A helical surface that mixes exposed nonpolar side chains with lysines and arginines poses two chemical problems at once. A binder must cover the greasy patches while leaving the charges satisfied, either by a partner or by water. The surface here belongs to a coil containing protein from an unclassified member of the Caudoviricetes, possibly just one domain of it, and the binder is an antibody Fv. All structures and binding effects described here come from prediction, not measurement.

Target: MSMFKMHDSDPINMKETKRVDWPFKNMEVGQTVEIGSEHNEMFQKARIAAHALASTKRWKFSTDLGSNGSLYIKRTA

Starting Fv: VH: EVQLQQSGAELVKPGASVKLSCTASGFTFTEYLIHWVKQRPEQGLEWIGRIDPEDGDTRYDPKFQGKATITADTSSNSAYLQVSSLTSEDTAVYYCARNDFDNNAMDYWGQGTSVTVSS VL: DIQMTQTTSSLSASLGDRVTISCRASQDISNFVNWYQQKPDGTVKLLIYYSYYLDSGVPSRFSGSGSGTDYSLTISNLEQEDVATYFCQQSDSALLTFGGGTKLEIK

Structure prediction before any mutation:
């Protein structure tokens, strides 16, 4: 059900819905969200949503595809 | 049904100001950005700026800084564009559009409001 | 400021044709390109976001492609309802910009 795993730097589980409730708006600088490889179909949409939020709020995110196949999105500013 | 209903056509004199409205229905107004886009006769689309209705934050193309003012009223689900010190260069159709985070694009547009500046 | 250039301002084609409309950005925009259709009556609709995703309800004869600075919209099996002006738009920058548009007519 969840696409993302939020840490403190830890990911948070998200329920998949008609409209994805992305966790990015609630991230503090330094936090990282992990999206497991079983949700790889959502990776590009996650990048798009993070990019849109960064532009809107004047924030920065970095993204990284981990060796385990997970997508990591970190708020860096 | 998602809709952005824009106010009616305006005929205005040079030097005046005009305030255009864009009323949203069928979606949660505070969850989307509202953009304003200008199209002069026989010309392309030109981004003016946008507002985040949740906190009132605005961003403008530098060409419109001081010329355009974008506001929102969450109680009426409406965004507004005010254009000041009107000249013939301001004769255009003005569109509002919402921005969907899921596609990072202007996925619904209003019908446009025609503004004619005549001496 | 990111400039979006559509060098073809108008295009004429026949029903059933395959047409491609090009758009070039002044810098790499990492697929943050949207395509819009403006009908002759002024109605504007989103067709494609993020270079290649079709918006909901858009016919599959529309497709998008590209990378870096070079992007395109392709319409296969051209229909009469496709008479419109097509605009690319970048959203890589917070200062959004549109291409100049390509007017498509059917001969």
């Amino acid at each position: 059900m969840s696409m993302f795993k939020m840490h403190d730097s830890d990911p948070i589980n998200m329920k998949e819905t008609k409209r994805v409730d992305w966790p990015f708006k609630n991230m503090e600088v330094g936090q990282t969200v992990e999206i497991g490889s079983e949700h790889n179909e959502m990776f590009q949409k996650a990048r798009i949503a993070a990019h849109a939020l960064a532009s809107t709020k004047r924030w920065k995110f970095s993204t990284d595809l981990g060796s385990n196949g997970s997508l990591y999105i970190k708020r860096t500013a | 049904e998602v809709q952005l209903q824009q106010s009616g056509a305006e005929l205005v004199k040079p030097g005046a100001s005009v305030k255009l409205s864009c009323t949203a229905s069928g979606f949660t107004f505070t969850e989307y950005l509202i953009h304003w886009v200008k199209q002069r006769p026989e010309q392309g689309l030109e981004w003016i700026g946008r507002i985040d209705p949740e906190d009132g934050d605005t961003r403008y193309d530098p060409k419109f800084q001081g010329k355009a003012t974008i506001t929102a009223d969450t109680s009426s689900n409406s965004a507004y564009l005010q254009v000041s010190s009107l000249t013939s260069e301001d004769t255009a159709v003005y569109y509002c559009a919402r921005n969907d985070f899921d596609n990072n694009a202007m996925d619904y547009w209003g019908q446009g409001t025609s503004v004619t500046v005549s001496s | 400021d990111i400039q979006m250039t559509q060098t073809t301002s108008s295009l004429s084609a026949s029903l059933g044709d395959r047409v491609t409309i090009s758009c070039r950005a002044s810098q790499d925009i990492s697929n943050f390109v949207n395509w819009y259709q403006q009908k002759p009556d002024g109605t504007v609709k989103l067709l494609i976001y993020y270079s290649y995703y079709l918006d909901s309800g858009v016919p599959s004869r529309f497709s998008g492609s590209g990378s870096g600075t070079d992007y395109s919209l392709t319409i296969s099996n051209l229909e009469q309802e496709d008479v419109a002006t097509y605009f690319c738009q970048q959203s890589d920058s917070a200062l959004l910009t549109f291409g100049g548009g390509t007017k498509l007519e059917i001969k």

Numbering is sequential along each chain. Binder residues are marked HC (heavy chain) or LC (light chain), and unmarked residues are the target's. Initially, LC aromatics lie against helical Q44, I48 and H51, CDR-H3 meets H51 and A52, and CDR-H2 faces T56, K57 and R58. Each step makes one swap in the incumbent, the best design so far.

## Step 1: LC Y53→A

LC Y53, in CDR-L2, packs against Q44 and I48. Cutting it back to alanine loosens the predicted grip on the target. No reliable pose emerges, so the reason is an inference: a methyl group probably cannot cover what the ring covers.

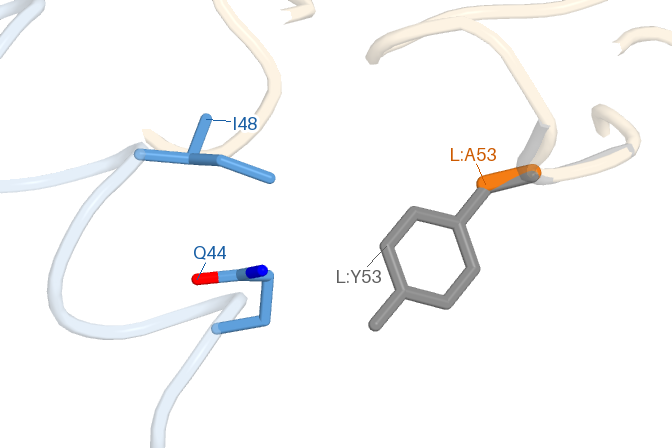
LC Y53→A on the incumbent's pose near Q44 and I48, with the old side chain gray, the new one orange and target residues blue. Dashes in these pictures mark polar contacts in a single prediction; the description keeps to bonds found in a majority of the models.

## Step 2: HC N104→G

HC N104, in CDR-H3, hydrogen-bonds to H51 and rests against A52. With glycine there, modelled binding holds about level. Only a faint touch on A52 remains, suggesting that the hydrogen bond is worth little more than the water it displaces. The incumbent stays.

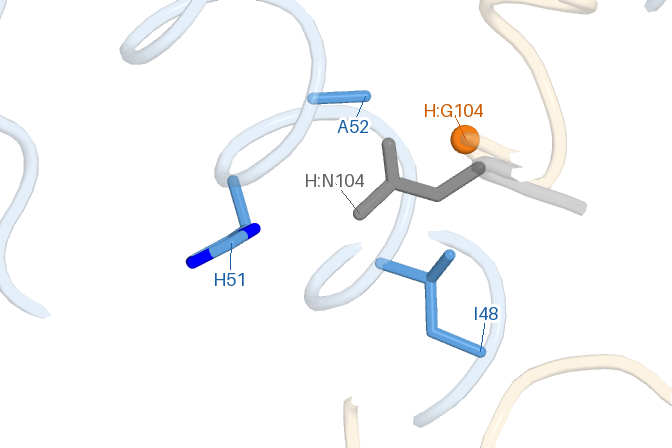
HC N104→G beside I48, H51 and A52.

## Step 3: LC Y50→N

LC Y50, another CDR-L2 tyrosine, also lies on Q44 and I48. The asparagine swap is predicted to reduce affinity. The variant has no dependable pose, but a short polar amide is plausibly a poor cover for isoleucine.

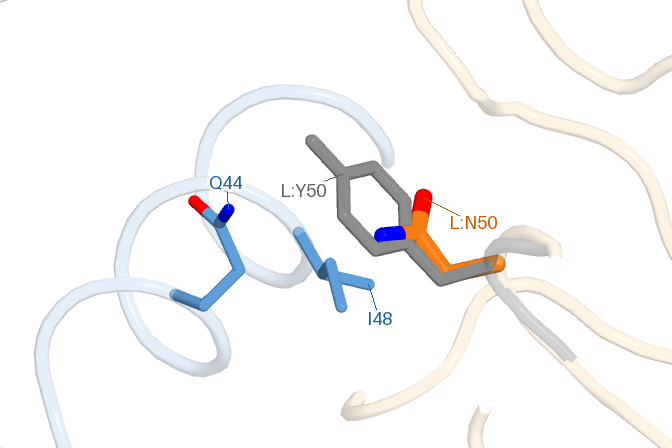
LC Y50→N on the incumbent's pose, with Q44 and I48.

## Step 4: HC R59→M

HC R59, in CDR-H2, sits close to the like charge of R58. The methionine variant's computed affinity seems about the same as the incumbent's. Methionine packs against R58 without repulsion, yet earns no clear gain and is not kept.

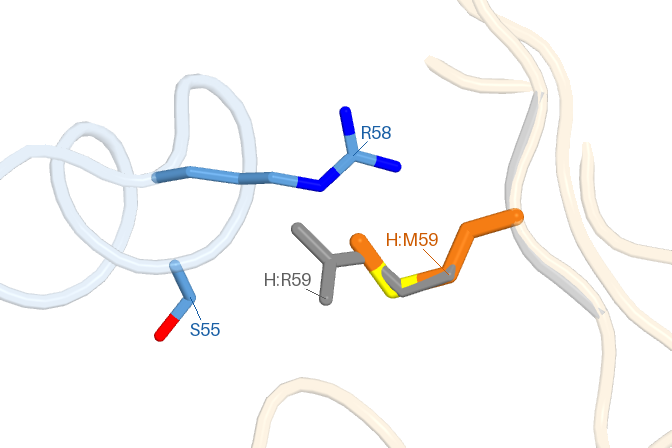
HC R59→M near S55 and R58, with the old binder laid onto the new pose.

## Step 5: LC Y53→R

Arginine now replaces the tyrosine over Q44 and I48. This hurts predicted binding, and the complex cannot be placed with confidence. Length alone apparently does not substitute for a ring, and a positive charge may be unwelcome near K45.

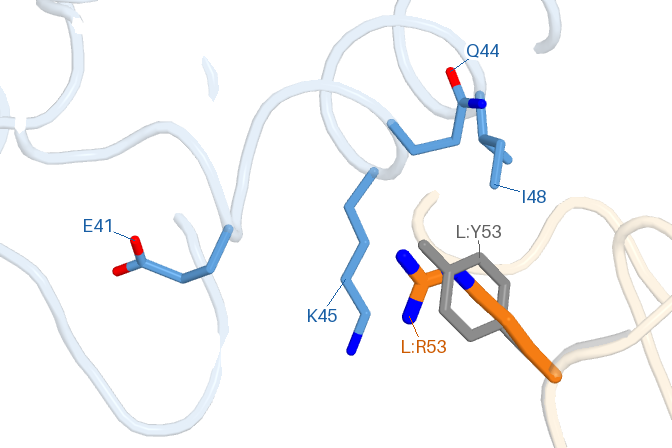
LC Y53→R on the incumbent's pose, with E41, Q44, K45 and I48.

## Step 6: LC S91→A

LC S91, in CDR-L3, only grazes H51. Computed binding is essentially flat with alanine. The contact stays just as faint, so the hydroxyl seems to contribute little. Serine is retained.

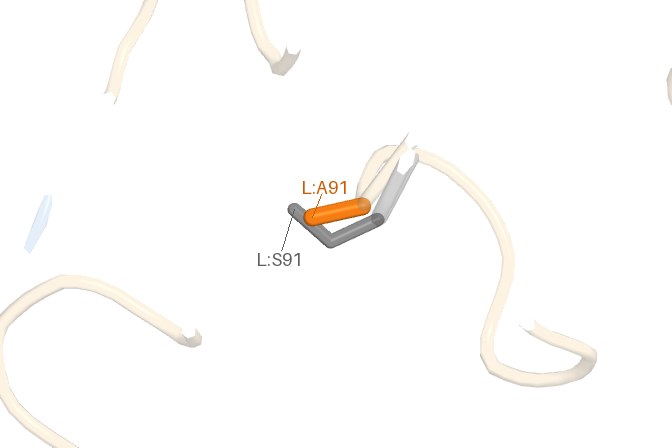
LC S91→A, with no target residue close enough to be drawn.

## Step 7: HC N103→H

HC N103, in CDR-H3, brushes I48. Histidine there weakens the predicted hold on the target and leaves no trustworthy pose. So slight an original contact does not explain the loss.

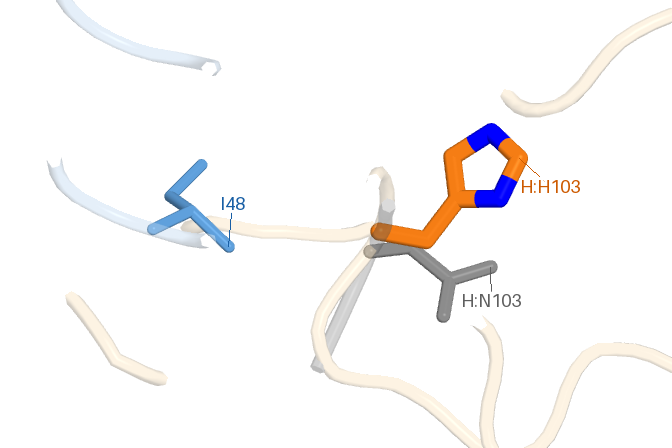
HC N103→H beside I48.

## Step 8: LC F32→Y

LC F32, in CDR-L1, packs on I48 and H51, and the swap adds a hydroxyl to its ring. Predicted binding improves, and this variant becomes the incumbent. The tyrosine packs on H51, with no new hydrogen bond to account for the gain. A polar tip may simply suit a partly exposed position.

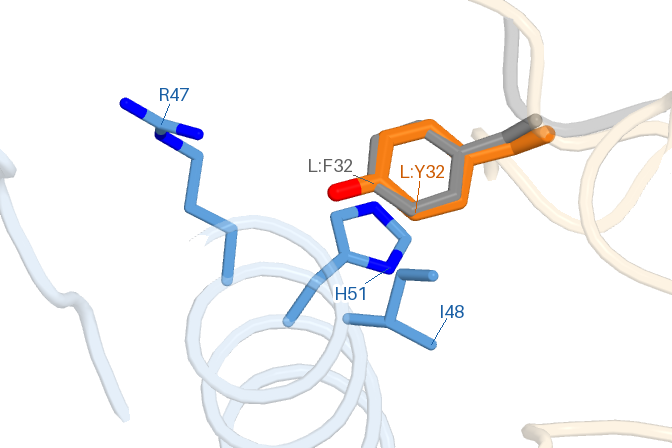
LC F32→Y with R47, I48 and H51.

## Step 9: LC Y32→H

The new tyrosine, resting on H51, is exchanged for histidine. The model classes this swap as affinity-reducing. Histidine still packs on H51, but its smaller, more polar ring probably buries less nonpolar surface. Tyrosine stays.

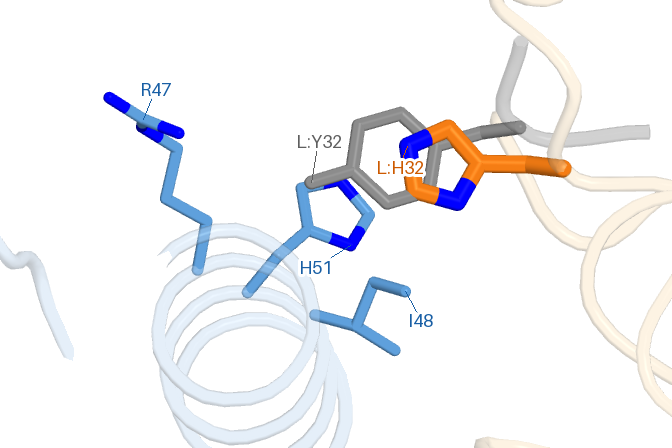
LC Y32→H with R47, I48 and H51.

## Step 10: HC L33→R

HC L33, in CDR-H1, packs against T56. With arginine, expected affinity falls far below the incumbent's, and no convincing pose is found. A long cation may fit badly in the leucine's space, especially with K57 nearby.

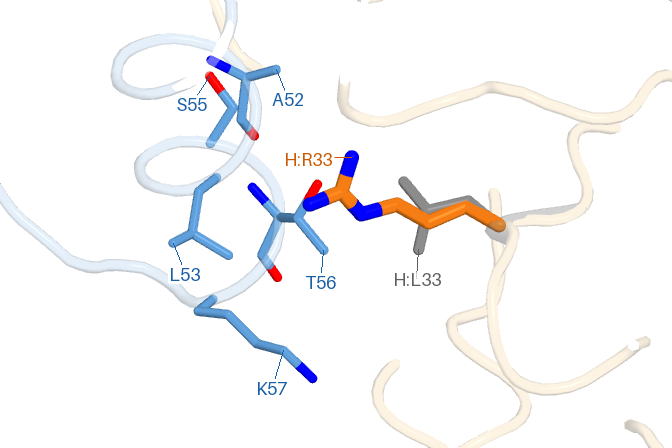
HC L33→R on the incumbent's pose, with A52, L53, S55, T56 and K57.

## Step 11: HC D52→Y

HC D52, in CDR-H2, forms a salt bridge with K57. Tyrosine helps predicted binding and is carried forward. The ring packs on T56 and K57, and the pose shifts. HC E31 gains a salt bridge with R19, while HC R59 packs on R58 and hydrogen-bonds to the S55 backbone. Exposed salt bridges often pay little, so the packing and the new contacts together may outweigh the lost ion pair.

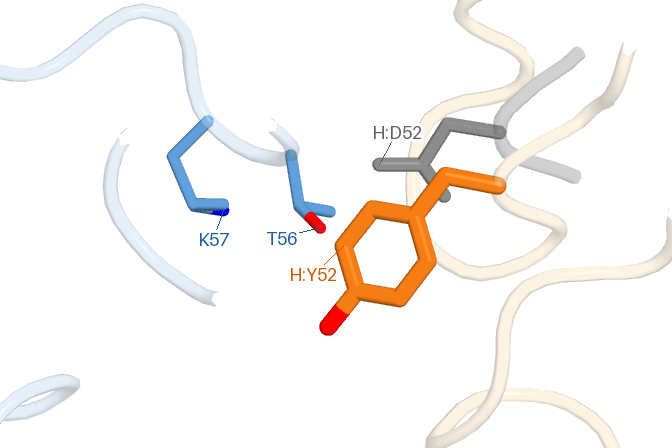
HC D52→Y with T56 and K57.

## Step 12: HC D57→Y

The same swap is made at HC D57, the CDR-H2 salt-bridge partner of R58. Modelled binding goes down. This tyrosine finds no steady contact, the backbone hydrogen bond from HC T58 to R58 disappears, and HC R50 no longer lies near R58. The aspartate probably holds the target's arginine in place among the binder's own positive charges.

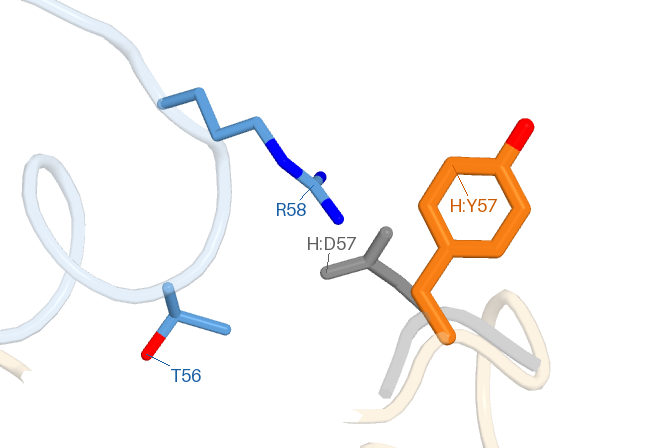
HC D57→Y with T56 and R58.

## Step 13: HC D102→W

HC D102, in CDR-H3, hydrogen-bonds to W22. Tryptophan leaves the predicted grip about unchanged. The indole packs on W22, K25, A49 and L53, and the pose shifts, with HC F101 trading A52 for K25. The added packing perhaps only repays the lost interactions. Aspartate stays.

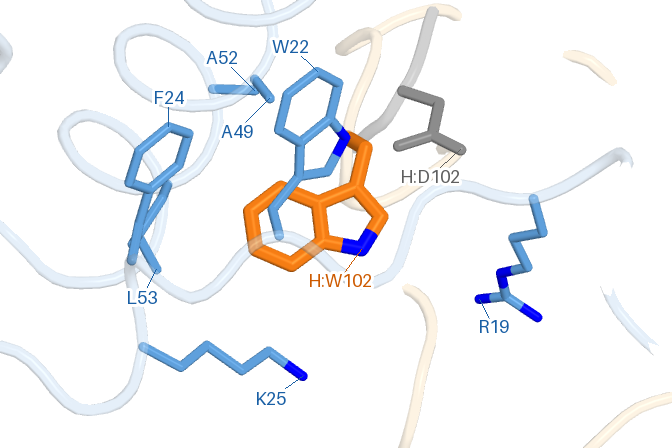
HC D102→W among R19, W22, K25, A49 and L53.

## Step 14: HC R59→K

HC R59 now packs on R58, despite their like charges, and hydrogen-bonds to the S55 backbone. With lysine, predicted binding worsens sharply. Lysine hardly reaches R58 and loses the hydrogen bond, so it seems to keep the charge without the flat guanidinium's compensations. Methionine, tolerated in the earlier pose, offered packing without charge.

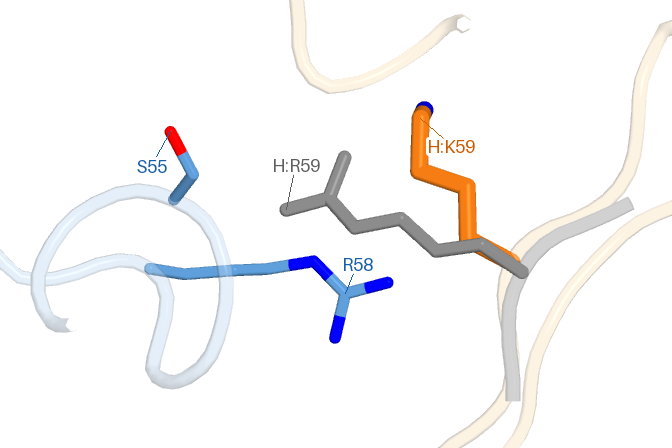
HC R59→K with S55 and R58.

## Step 15: LC Y32→I

In the current incumbent, LC Y32 covers both I48 and H51. Isoleucine is predicted to reduce affinity severely, and its pose is unresolved. Taken with the phenylalanine and histidine results, this suggests that the position needs a broad aromatic face, which a branched aliphatic group lacks.

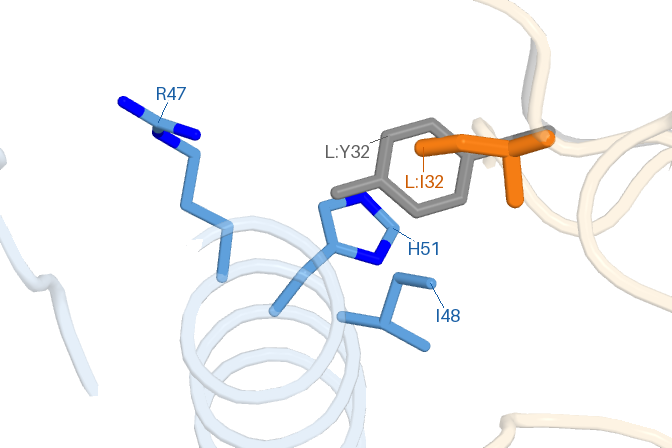
LC Y32→I on the incumbent's pose, with R47, I48 and H51.

## Step 16: HC N104→P

By now HC N104 only packs on A52. The proline variant's computed affinity is higher, and it becomes the incumbent. Proline packs on I48, and the neighboring contacts rearrange. HC D100 packs on R19, and HC F101 gives up packing on A52 and T56 for packing on K25 and a backbone hydrogen bond to T56. HC D102 loses its bond to W22. Since glycine was neutral earlier, the gain likely reflects proline's nonpolar ring or its constraint on the loop, more than removal of the amide.

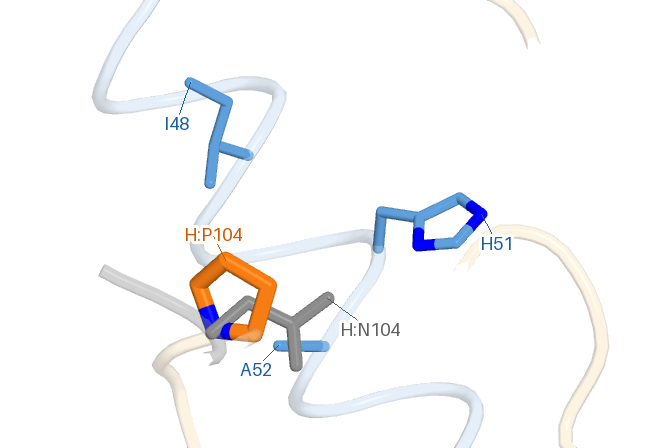
HC N104→P with I48, H51 and A52.

## Step 17: HC L33→Y

Tyrosine replaces the leucine that rests on T56. This badly hurts predicted binding, and no pose is credible. With arginine also strongly disfavored, the likely lesson is that this spot has little room for a larger, more polar side chain.

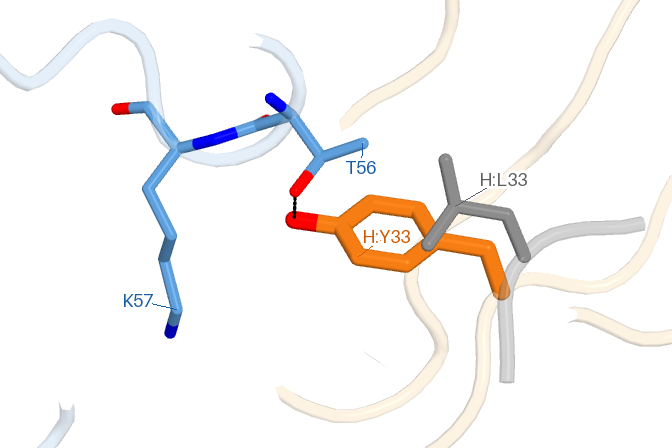
HC L33→Y with T56 and K57.

## Step 18: LC Y53→W

LC Y53 now packs on K45 and I48. Modelled binding drops with tryptophan. The indole keeps K45 but loses I48, and a new hydrogen bond from HC R50 to the S55 backbone does not make up the difference. Tyrosine's advantage over all three alternatives may lie in how well its ring fits I48.

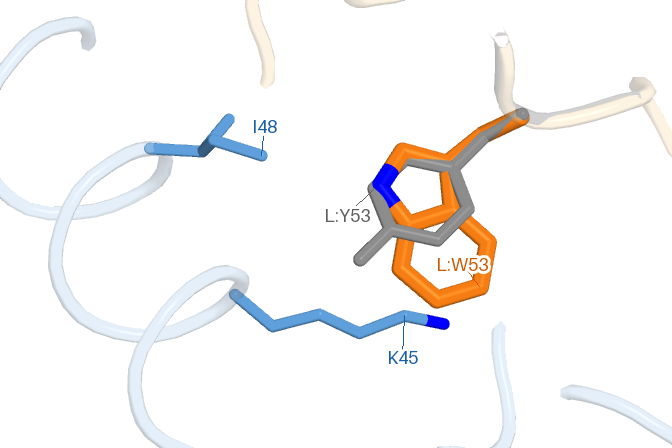
LC Y53→W with K45 and I48, the old binder laid onto the new pose.

## The design and its interface

The best design carries LC F32→Y + HC D52→Y + HC N104→P. It is predicted to bind far better than the starting Fv, with a confidently modelled interface.

Final Fv: VH: EVQLQQSGAELVKPGASVKLSCTASGFTFTEYLIHWVKQRPEQGLEWIGRIYPEDGDTRYDPKFQGKATITADTSSNSAYLQVSSLTSEDTAVYYCARNDFDNPAMDYWGQGTSVTVSS VL: DIQMTQTTSSLSASLGDRVTISCRASQDISNYVNWYQQKPDGTVKLLIYYSYYLDSGVPSRFSGSGSGTDYSLTISNLEQEDVATYFCQQSDSALLTFGGGTKLEIK

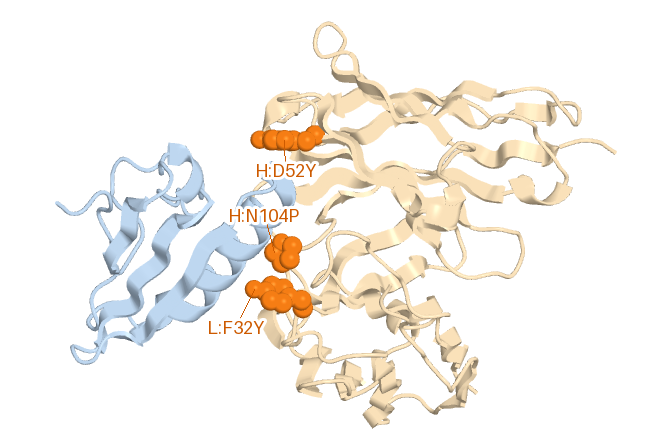
The whole final complex, with the target pale blue, the binder pale orange and the changed side chains as orange spheres.

On the helix, the predictions favor tyrosines at LC 32, 50 and 53, which surround I48 and reach H51, Q44 and K45 respectively. Proline at HC 104 adds to the cover of I48. At T56 they favor a compact leucine at HC 33 and an aromatic ring at HC 52.

The basic residues are met by carboxylates in the final model: HC E31, D100 and D102 pair with R19, HC E54 with K57, and HC D57 with R58. Between R19, K25 and L53 lies the ring of HC F101. Of these positions, only HC 57 and 102 are tested, and only HC 57 shows a preference for its acid. At HC 59, arginine is favored for reaching the S55 backbone while packing on R58.

The predictions argue against shrinking the three LC tyrosines, putting arginine or tryptophan at LC 53, enlarging HC L33 or HC N103, and treating lysine as a stand-in for HC R59. Extra contacts alone, as with tryptophan at HC 102, need not improve predicted binding.